Varying a nanobody against a putative pterin-4-alpha-carbinolamine dehydratase

The target, a putative dehydratase from unclassified Elusimicrobiota: MEALKEEEIQEKLRYLPNWKVENNTLVRMQTFPNYLDALEFVYKVGHAAETADHHPDIFMNYKRVTVKYWTHRANGITELDFKMAGIVEKLVTENYHERDAKN

The starting nanobody: QVQLVESGGGSVQAGGSLRLSCAASGSIHKIFIMGWFRQAPGKEREGVAALRRMTGRTYYADSVKGRFTVSLDNAKNTVYLQMNSLKPEDTALYYCAARETLKGDFSDPERYKYWGQGTQVTVSA

This is the structural model for those sequences.
């Protein structure tokens, strides 16, 4: 699997408005109303990642969760990273309020 | 891939108590809300109580608040419904249900993917 070119990344990002590229990595931040909701989200992301055998970096700061996807063996962002970003986004929209992502 | 098995149903006189159990097996990591529904003859299935597994939050229908308690034993993957001060109108077939998603009313049966076969509760005057 090869790293995507910048043009391909920008095109795919148009369909993922809550995601951005930072240091050649897909990044999404989500803030939750309370700590256990954040932990529950981490659990859902973790199991989705395990099912796909493609794992993110996850940072949890109290009620804030940051999910980062990139492909180490490609030294960049791949199609699989965008697939996983889509899965994570669906988890948010099916389970949590979107305005929580802005806090 | 998730199986739910209810037990604990039976017959009691009004004012009595029963405790229902629902054991979950299979891909239990997919289950985030477990709940109880009931259906009396000729009536639609109605939500009774539910519990959000990861947070412990509970939900109750107004008709059972203060009388029924839902709880979870995570080690056994079993949810319980303690039913106290039972009334004849509580007579119904009680179903355990589980869902993967968190949005929506706990009492909406269309949001539940997994269902048990039901256990009968009969409350006589």
């Amino acid at each position: 699997m090869e790293a995507l070119k910048e043009e391909e990344i920008q095109e795919k990002l148009r369909y993922l408005p809550n995601w951005k590229v930072e240091n050649n990595t897909l990044v999404r931040m989500q803030t939750f109303p309370n700590y256990l909701d954040a932990l529950e989200f981490v659990y859902k992301v973790g199991h989705a990642a395990e099912t796909a055998d493609h794992h993110p970096d996850i940072f949890m700061n109290y009620k804030r969760v940051t999910v980062k996807y990139w492909t180490h063996r490609a030294n960049g962002i791949t199609e699989l990273d965008f697939k996983m970003a889509g899965i994570v986004e669906k988890l948010v929209t099916e389970n949590y309020h979107e305005r929580d992502a802005k806090n | 891939q998730v199986q739910l098995v209810e037990s604990g149903g039976g017959s009691v006189q009004a004012g009595g108590s029963l405790r229902l159990s629902c054991a979950a097996s299979g891909s239990i990591h997919k289950i985030f809300i477990m709940g109880w529904f009931r259906q009396a003859p000729g009536k639609e299935r109605e939500g009774v109580a539910a519990l959000r597994r990861m947070t412990g939050r509970t939900y109750y229908a107004d008709s059972v608040k203060g009388r029924f308690t839902v709880s979870l034993d995570n080690a056994k993957n079993t949810v319980y419904l303690q039913m106290n001060s039972l009334k004849p109108e509580d007579t119904a077939l009680y179903y355990c249900a589980a869902r993967e998603t968190l949005k929506g009313d706990f009492s909406d049966p269309e949001r539940y993917k997994y269902w048990g076969q039901g256990t009968q509760v009969t409350v006589s005057a």

The site is mostly helical, spanning target residues from L36 to H47 and from L91 onward, with each chain numbered sequentially. From the binder's CDR1 loop, H29 and F32 lie against target Y43 and its neighbours. In CDR2, R52 forms salt bridges with target D37 and E40, while M54 and T55 pack nearby. In CDR3, L102 and K103 reach the target around E94 and N95.

All structures and outcomes here are computed, and no experiment confirms them. Each variant is built on, and compared with, the best design so far, called the working design.

1. What does F32H/T101L do to binding? Predicted binding is greatly reduced, and the variant has no reliable placement on the target. Binder F32 lies against target E40, Y43 and K44, whereas binder T101 only grazes E94 and N95. Histidine offers a smaller, more polar ring, which may pack less well, but the changes cannot be separated here.

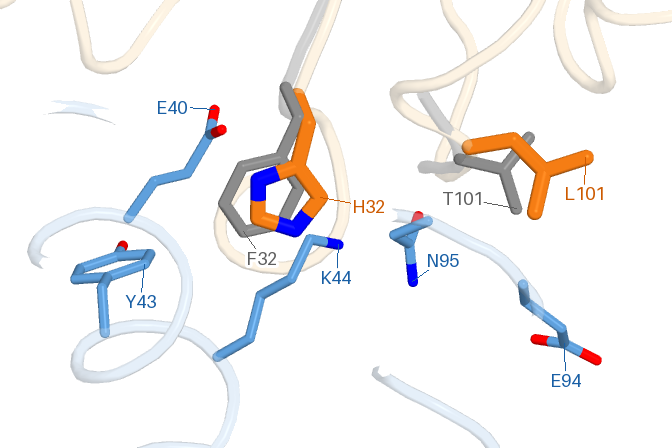
F32H/T101L near target E40, Y43, K44, E94 and N95, with old side chains in gray, new ones in orange and target residues in blue. Dashes in these pictures mark polar contacts in a single prediction; a bond that most other predictions lack is treated as absent in the text.

2. Is F32M/T55E/T101L an upgrade? No, it is a large predicted downgrade, again without a dependable pose. Methionine keeps binder position 32 hydrophobic but gives up the flat ring. Binder T55 rests on target L36, and a glutamate there would bring negative charge close to the acidic D37 and E40. Either change, or T101L, could contribute.

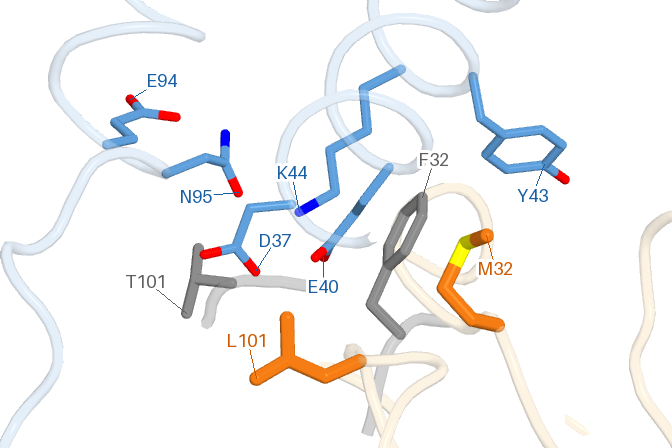
F32M and T101L with target D37, E40, Y43, K44, E94 and N95.

3. Is R57E/T101D/L102F harmful or helpful? Very harmful, the prediction suggests, and no trustworthy complex forms. Binder R57 and T101 touch the target only lightly, but binder L102 packs against E40, K44, N95 and Y96, and its backbone hydrogen-bonds to N95. The variant enlarges that side chain while adding acids beside an already acidic surface.

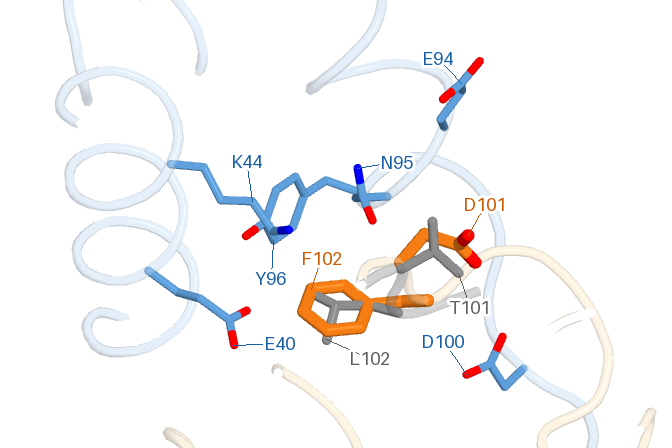
L102F and T101D among target E40, K44, E94, N95, Y96 and D100.

4. Is there any binding penalty from L102F alone? Yes, a heavy predicted penalty, with the pose left uncertain. This change is therefore enough to produce a loss like the previous one. Both side chains are hydrophobic, so shape is the likely issue: a rigid ring may not suit the place leucine takes between target K44 and N95.

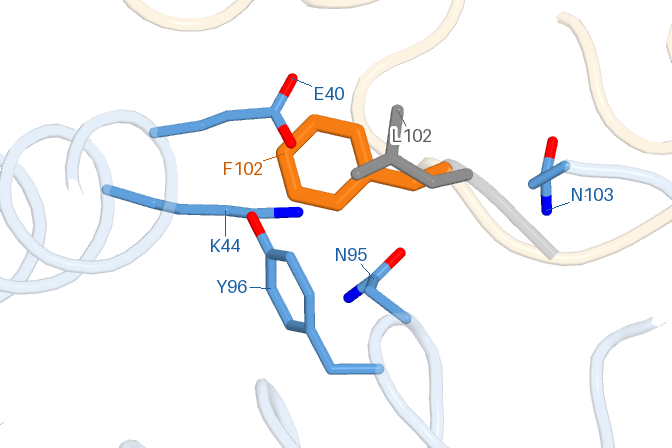
L102F with target E40, K44, N95, Y96 and N103.

5. Does R52E/K103D improve affinity? No, predicted affinity drops sharply, and the binder finds no convincing position. Binder R52 pairs with target D37 and E40, while binder K103 hydrogen-bonds to the backbone of T93 and lies along E94. Reversing both charges probably turns attraction into repulsion, though each change's share is unknown.

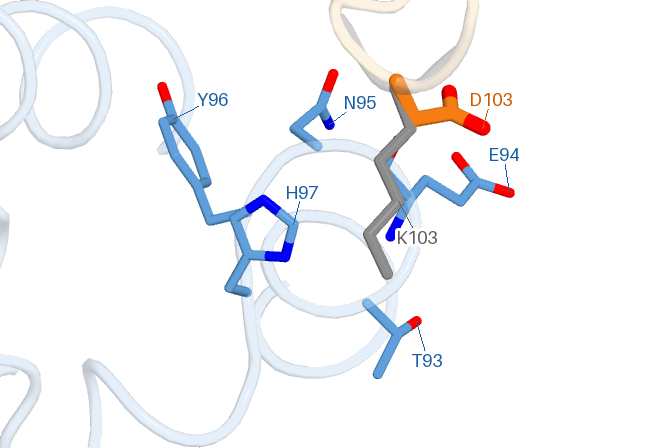
K103D, laid onto the working design's pose, beside target T93, E94, N95, Y96 and H97.

6. Does F32Q/L102V/K103E hurt or help? It is predicted to hurt badly, leaving no reliable pose. Glutamine removes the binder ring that covers target Y43 and K44, valine shortens the side chain reaching N95 and Y96, and glutamate puts an acid beside target E94. All are plausible costs, and none is isolated.

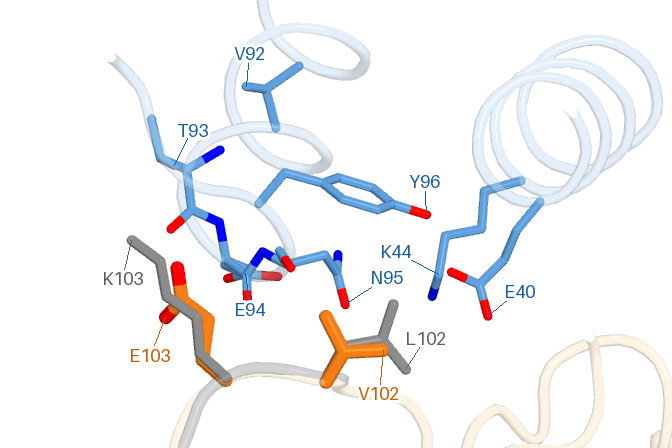
L102V and K103E, laid onto the working design's pose, near target E40, K44, E94, N95 and Y96.

7. What is the consequence of F32L for binding? Computed binding is much weaker, and the placement becomes uncertain. Leucine is hydrophobic too, so that property alone seems insufficient at binder position 32. The broad face of phenylalanine probably matters for covering target Y43 and the hydrocarbon stems of E40 and K44.

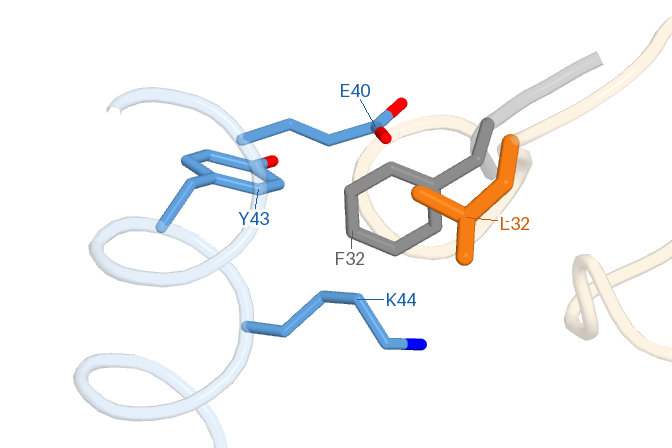
F32L against target E40, Y43 and K44.

8. Is F106W an upgrade? Yes, a predicted upgrade, and it enters the working design. Binder F106 has no lasting target contact, and tryptophan only brushes target N103, but the interface shifts elsewhere. The backbones of binder H29 and I31 now hydrogen-bond to target K44, replacing the bond from binder E100. Binder F32 leaves target Y43 for N95, and binder L102 lets go of E40. The larger ring may act indirectly, by changing how CDR3 sits.

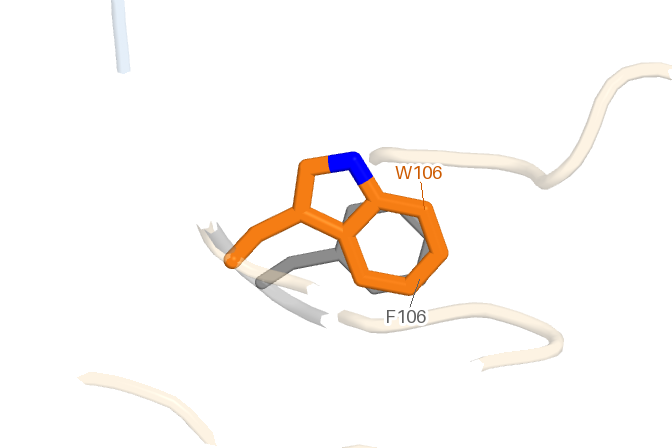
F106W, with no target residue close enough to be drawn.

9. Is F32Y harmful or helpful? Neither, according to the prediction, so phenylalanine stays. In the working design, binder F32 nestles among target E40, K44, L91, N95 and Y96. Tyrosine keeps most of this packing, loses L91 and adds a hydrogen bond to Y96. The trade appears even, consistent with a need for a large aromatic ring.

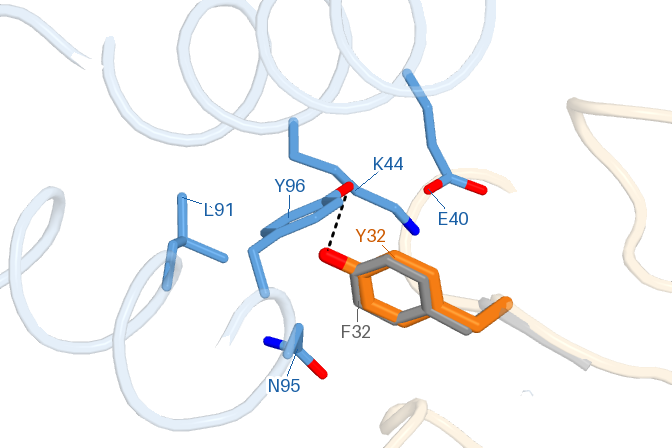
F32Y among target E40, K44, L91, N95 and Y96.

10. Does F32Y/Y59R/G104T carry any binding penalty? Yes, a predicted penalty. Since F32Y alone is neutral, suspicion falls on the other changes. Binder Y59 packs against target N103, and arginine there makes no stable contact. The backbone of binder G104 hydrogen-bonds to that same N103, which threonine merely grazes. New packing of binder L102 on target Y96 and binder K103 on E94 evidently does not compensate.

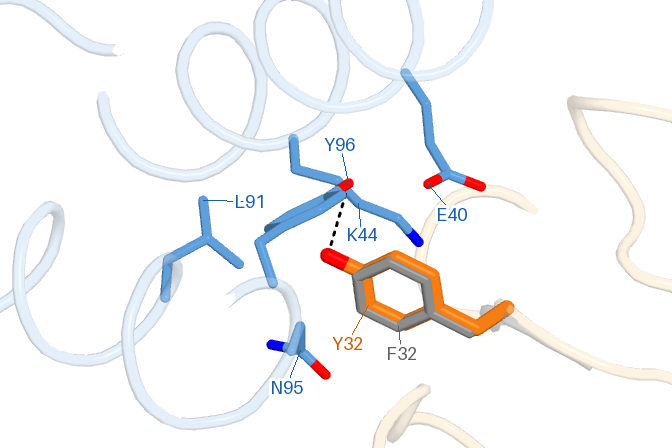
F32Y in the combined variant, with target E40, K44, L91, N95 and Y96.

11. Does F32M/R52N/R53T improve affinity? No, computed affinity falls steeply, and no dependable complex emerges. Binder R53 sits near the like-charged target K44, so replacing it could bring relief. However, the variant also gives up the ring at binder position 32, and a neutral asparagine cannot reproduce the salt bridges from R52 to target D37 and E40.

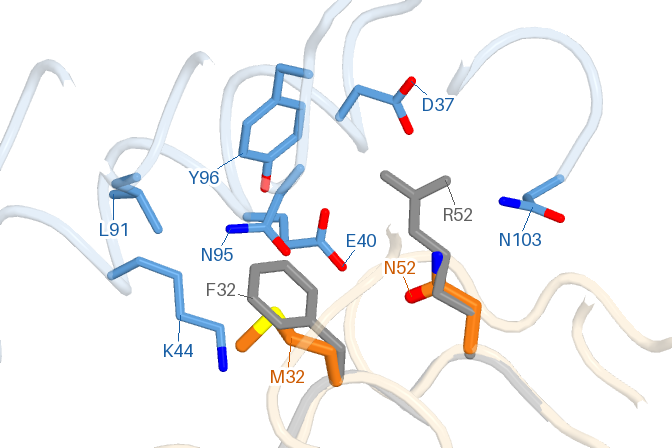
F32M and R52N, laid onto the working design's pose, near target D37, E40, K44, N95 and Y96.

12. Does T101P hurt or help? It hurts greatly in the prediction. Binder T101 skims target E94 and N95, and proline still skims N95, so little changes locally. Farther off, binder H29 and I31 lose their backbone bonds to target K44, binder F32 slips from N95 back to Y43, and binder L102 packs on E40 and K44 again. Proline restricts the backbone and may push CDR3 toward something like the starting arrangement.

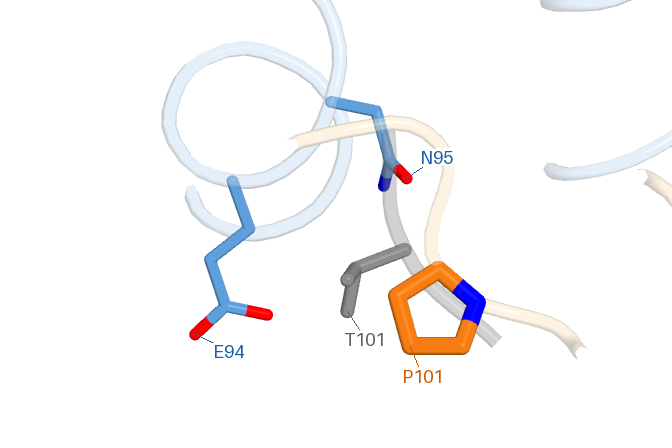
T101P beside target E94 and N95.

13. How does R53Y/M54L affect binding? Predicted binding is enhanced, and both changes are carried forward. Tyrosine at binder position 53 makes no persistent contact, but it removes the positive charge next to target K44. Binder L54 packs on target E40 and Y43 as methionine does, and binder T55 gains contact with E40. Reduced repulsion is a plausible reason, though a better fit from leucine could also contribute.

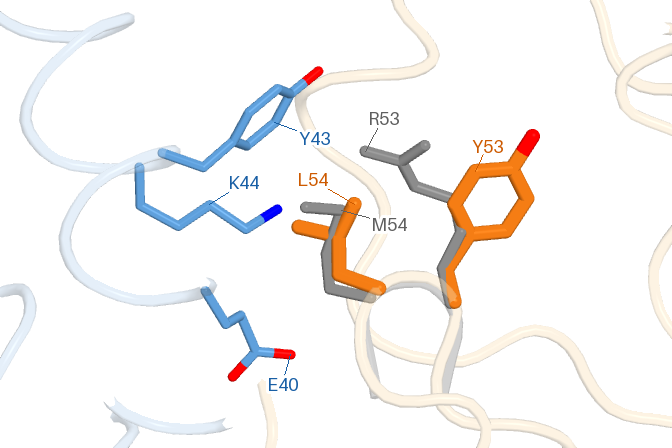
M54L and R53Y with target E40, Y43 and K44.

14. Is L54K/R57N an upgrade? No, a steep predicted downgrade, with no credible pose. Binder L54 covers target E40 and Y43, and lysine would place a charge in that packed spot, not far from target K44. Binder R57 rests against target N103 in the working design, and asparagine may be too short to do so. Either change could be responsible.

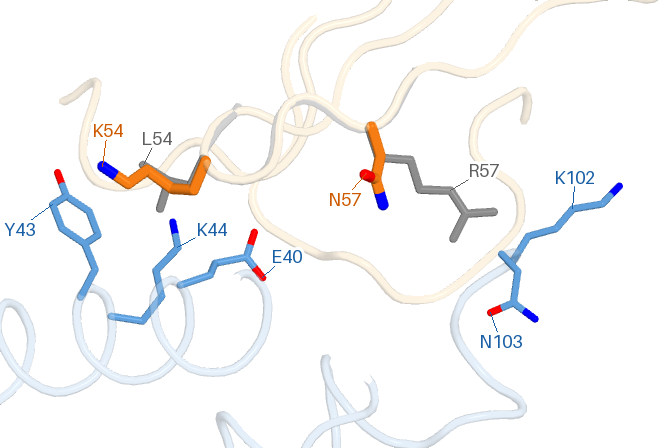
L54K and R57N, laid onto the working design's pose, near target E40, Y43, K44, K102 and N103.

15. Is D105G harmful or helpful? Neither, as computed, and the working design is unchanged. Binder D105 has no regular contact with the target, and glycine only brushes target A101 and N103. The aspartate side chain seems dispensable.

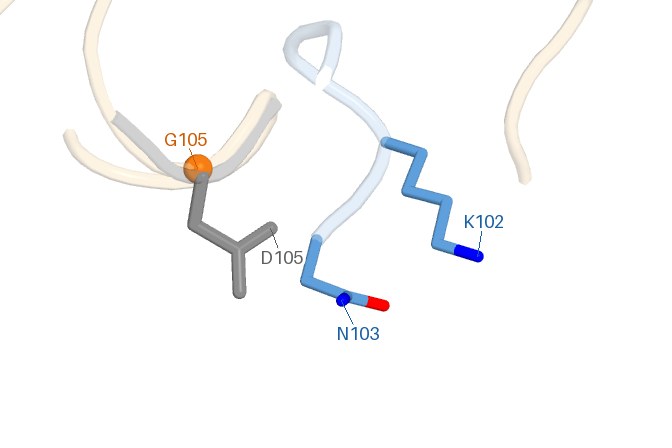
D105G near target K102 and N103.

16. Is there a binding penalty from L54D/R57K? Yes, a severe predicted one, and the pose is unreliable. Aspartate replaces the packing of binder L54 on target E40 and Y43 with a short acid that E40 would probably repel. Lysine keeps the charge of binder R57 near target N103, making it the chemically milder change, but this variant does not separate them.

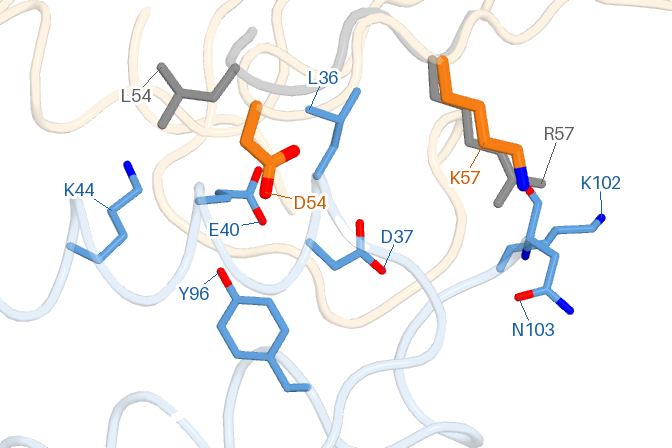
R57K and L54D, laid onto the working design's pose, near target L36, D37, E40, K44 and N103.

17. Does Y53I/D105G/D108A improve affinity? Yes, predicted affinity improves, and all three changes join the working design. None of these binder positions holds a steady target contact before or after, so contacts do not explain the gain. Shedding negative charge may suit this acidic site, or the loops may settle differently. D105G alone is neutral, which points to the other changes or to the combination.

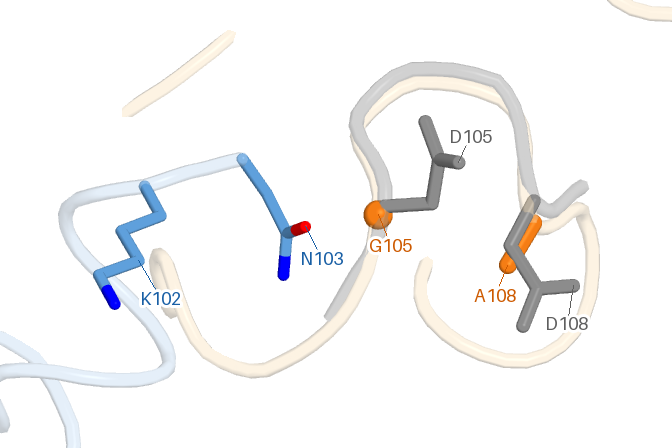
D105G and D108A with target K102 and N103.

18. Does R57K hurt or help? Neither, by the prediction, so arginine stays. Binder R57 now only grazes target A101, and lysine makes no lasting contact. This tolerance suggests that L54D drives the loss in variant 16, although the surrounding design differs.

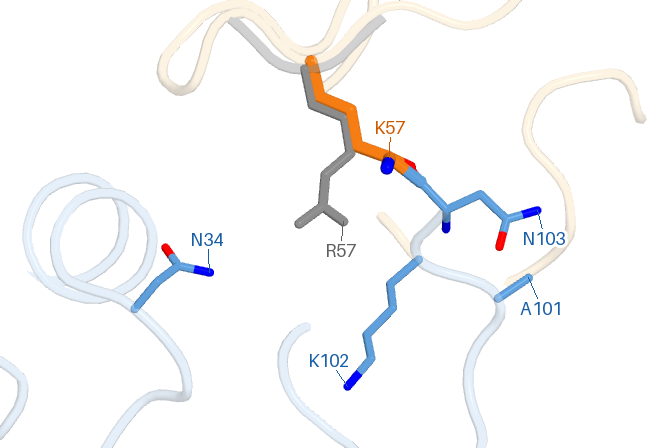
R57K near target N34, A101, K102 and N103.

19. What does I31A/L102F do to binding? Modelled binding is greatly reduced, and neither change is kept. Binder F102 retains leucine's packing and backbone bond with target N95, but binder A31 and H29 lose their backbone bonds to K44, which returns to binder E100. Binder F32 moves from target N95 to Y43, and binder R57 takes over the salt bridge to D37 from R52. The drift resembles that with T101P. L102F is costly alone in the starting design, but I31A may share the blame here.

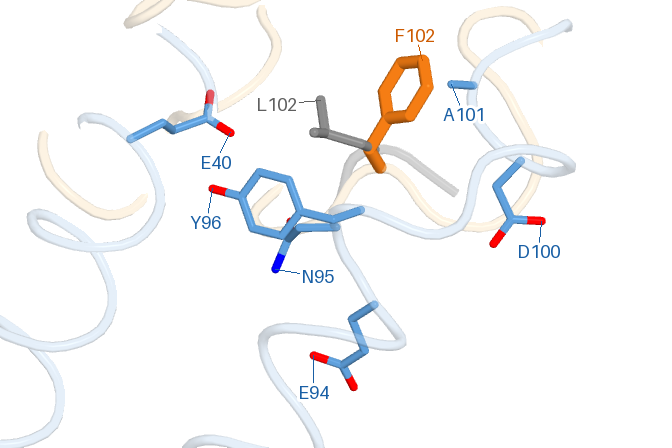
L102F with target E40, E94, N95, Y96, D100 and A101.

The best design overall is variant 17, which differs from the start by R53I/M54L/D105G/F106W/D108A. Its predicted binding is far better, and its interface is modelled with confidence.

The final nanobody: QVQLVESGGGSVQAGGSLRLSCAASGSIHKIFIMGWFRQAPGKEREGVAALRILTGRTYYADSVKGRFTVSLDNAKNTVYLQMNSLKPEDTALYYCAARETLKGGWSAPERYKYWGQGTQVTVSA

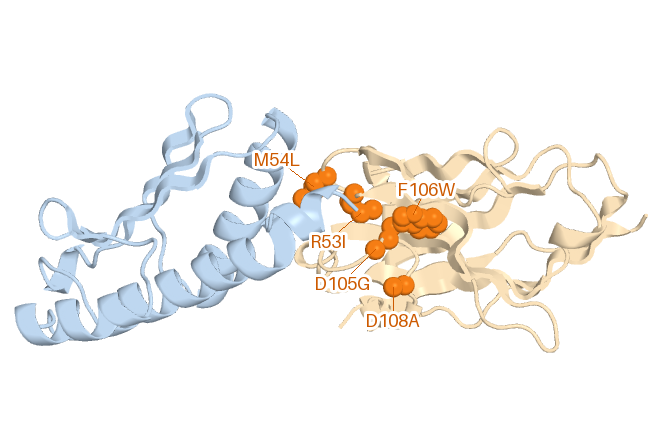
The whole final complex, with the target in pale blue, the binder in pale orange and side chains that differ from the start as orange spheres.

What does this target want from a binder? The predictions favor a large aromatic ring, phenylalanine or tyrosine, at binder position 32, among target E40, K44, N95 and Y96. They favor a CDR1 whose backbone at H29 and I31 hydrogen-bonds to target K44, with H29 resting on Y43 and H47. In CDR2, the favored arrangement has R52 facing the target acids D37 and E40, an uncharged residue at 53, hydrophobic L54 on target E40 and Y43, and T55 on L36 and E40. In CDR3, it has L102 against target N95 and K103 against D100, with tryptophan at binder position 106 apparently supporting the fit indirectly.

The predictions disfavor leucine at binder position 32, proline at 101 and phenylalanine at 102. Variants that put a charge at binder position 54, remove R52, make 103 acidic or replace Y59 and G104 also fare poorly, though these changes are only seen in combination. Throughout, the computed gains come from keeping the central contact residues and adjusting those around them.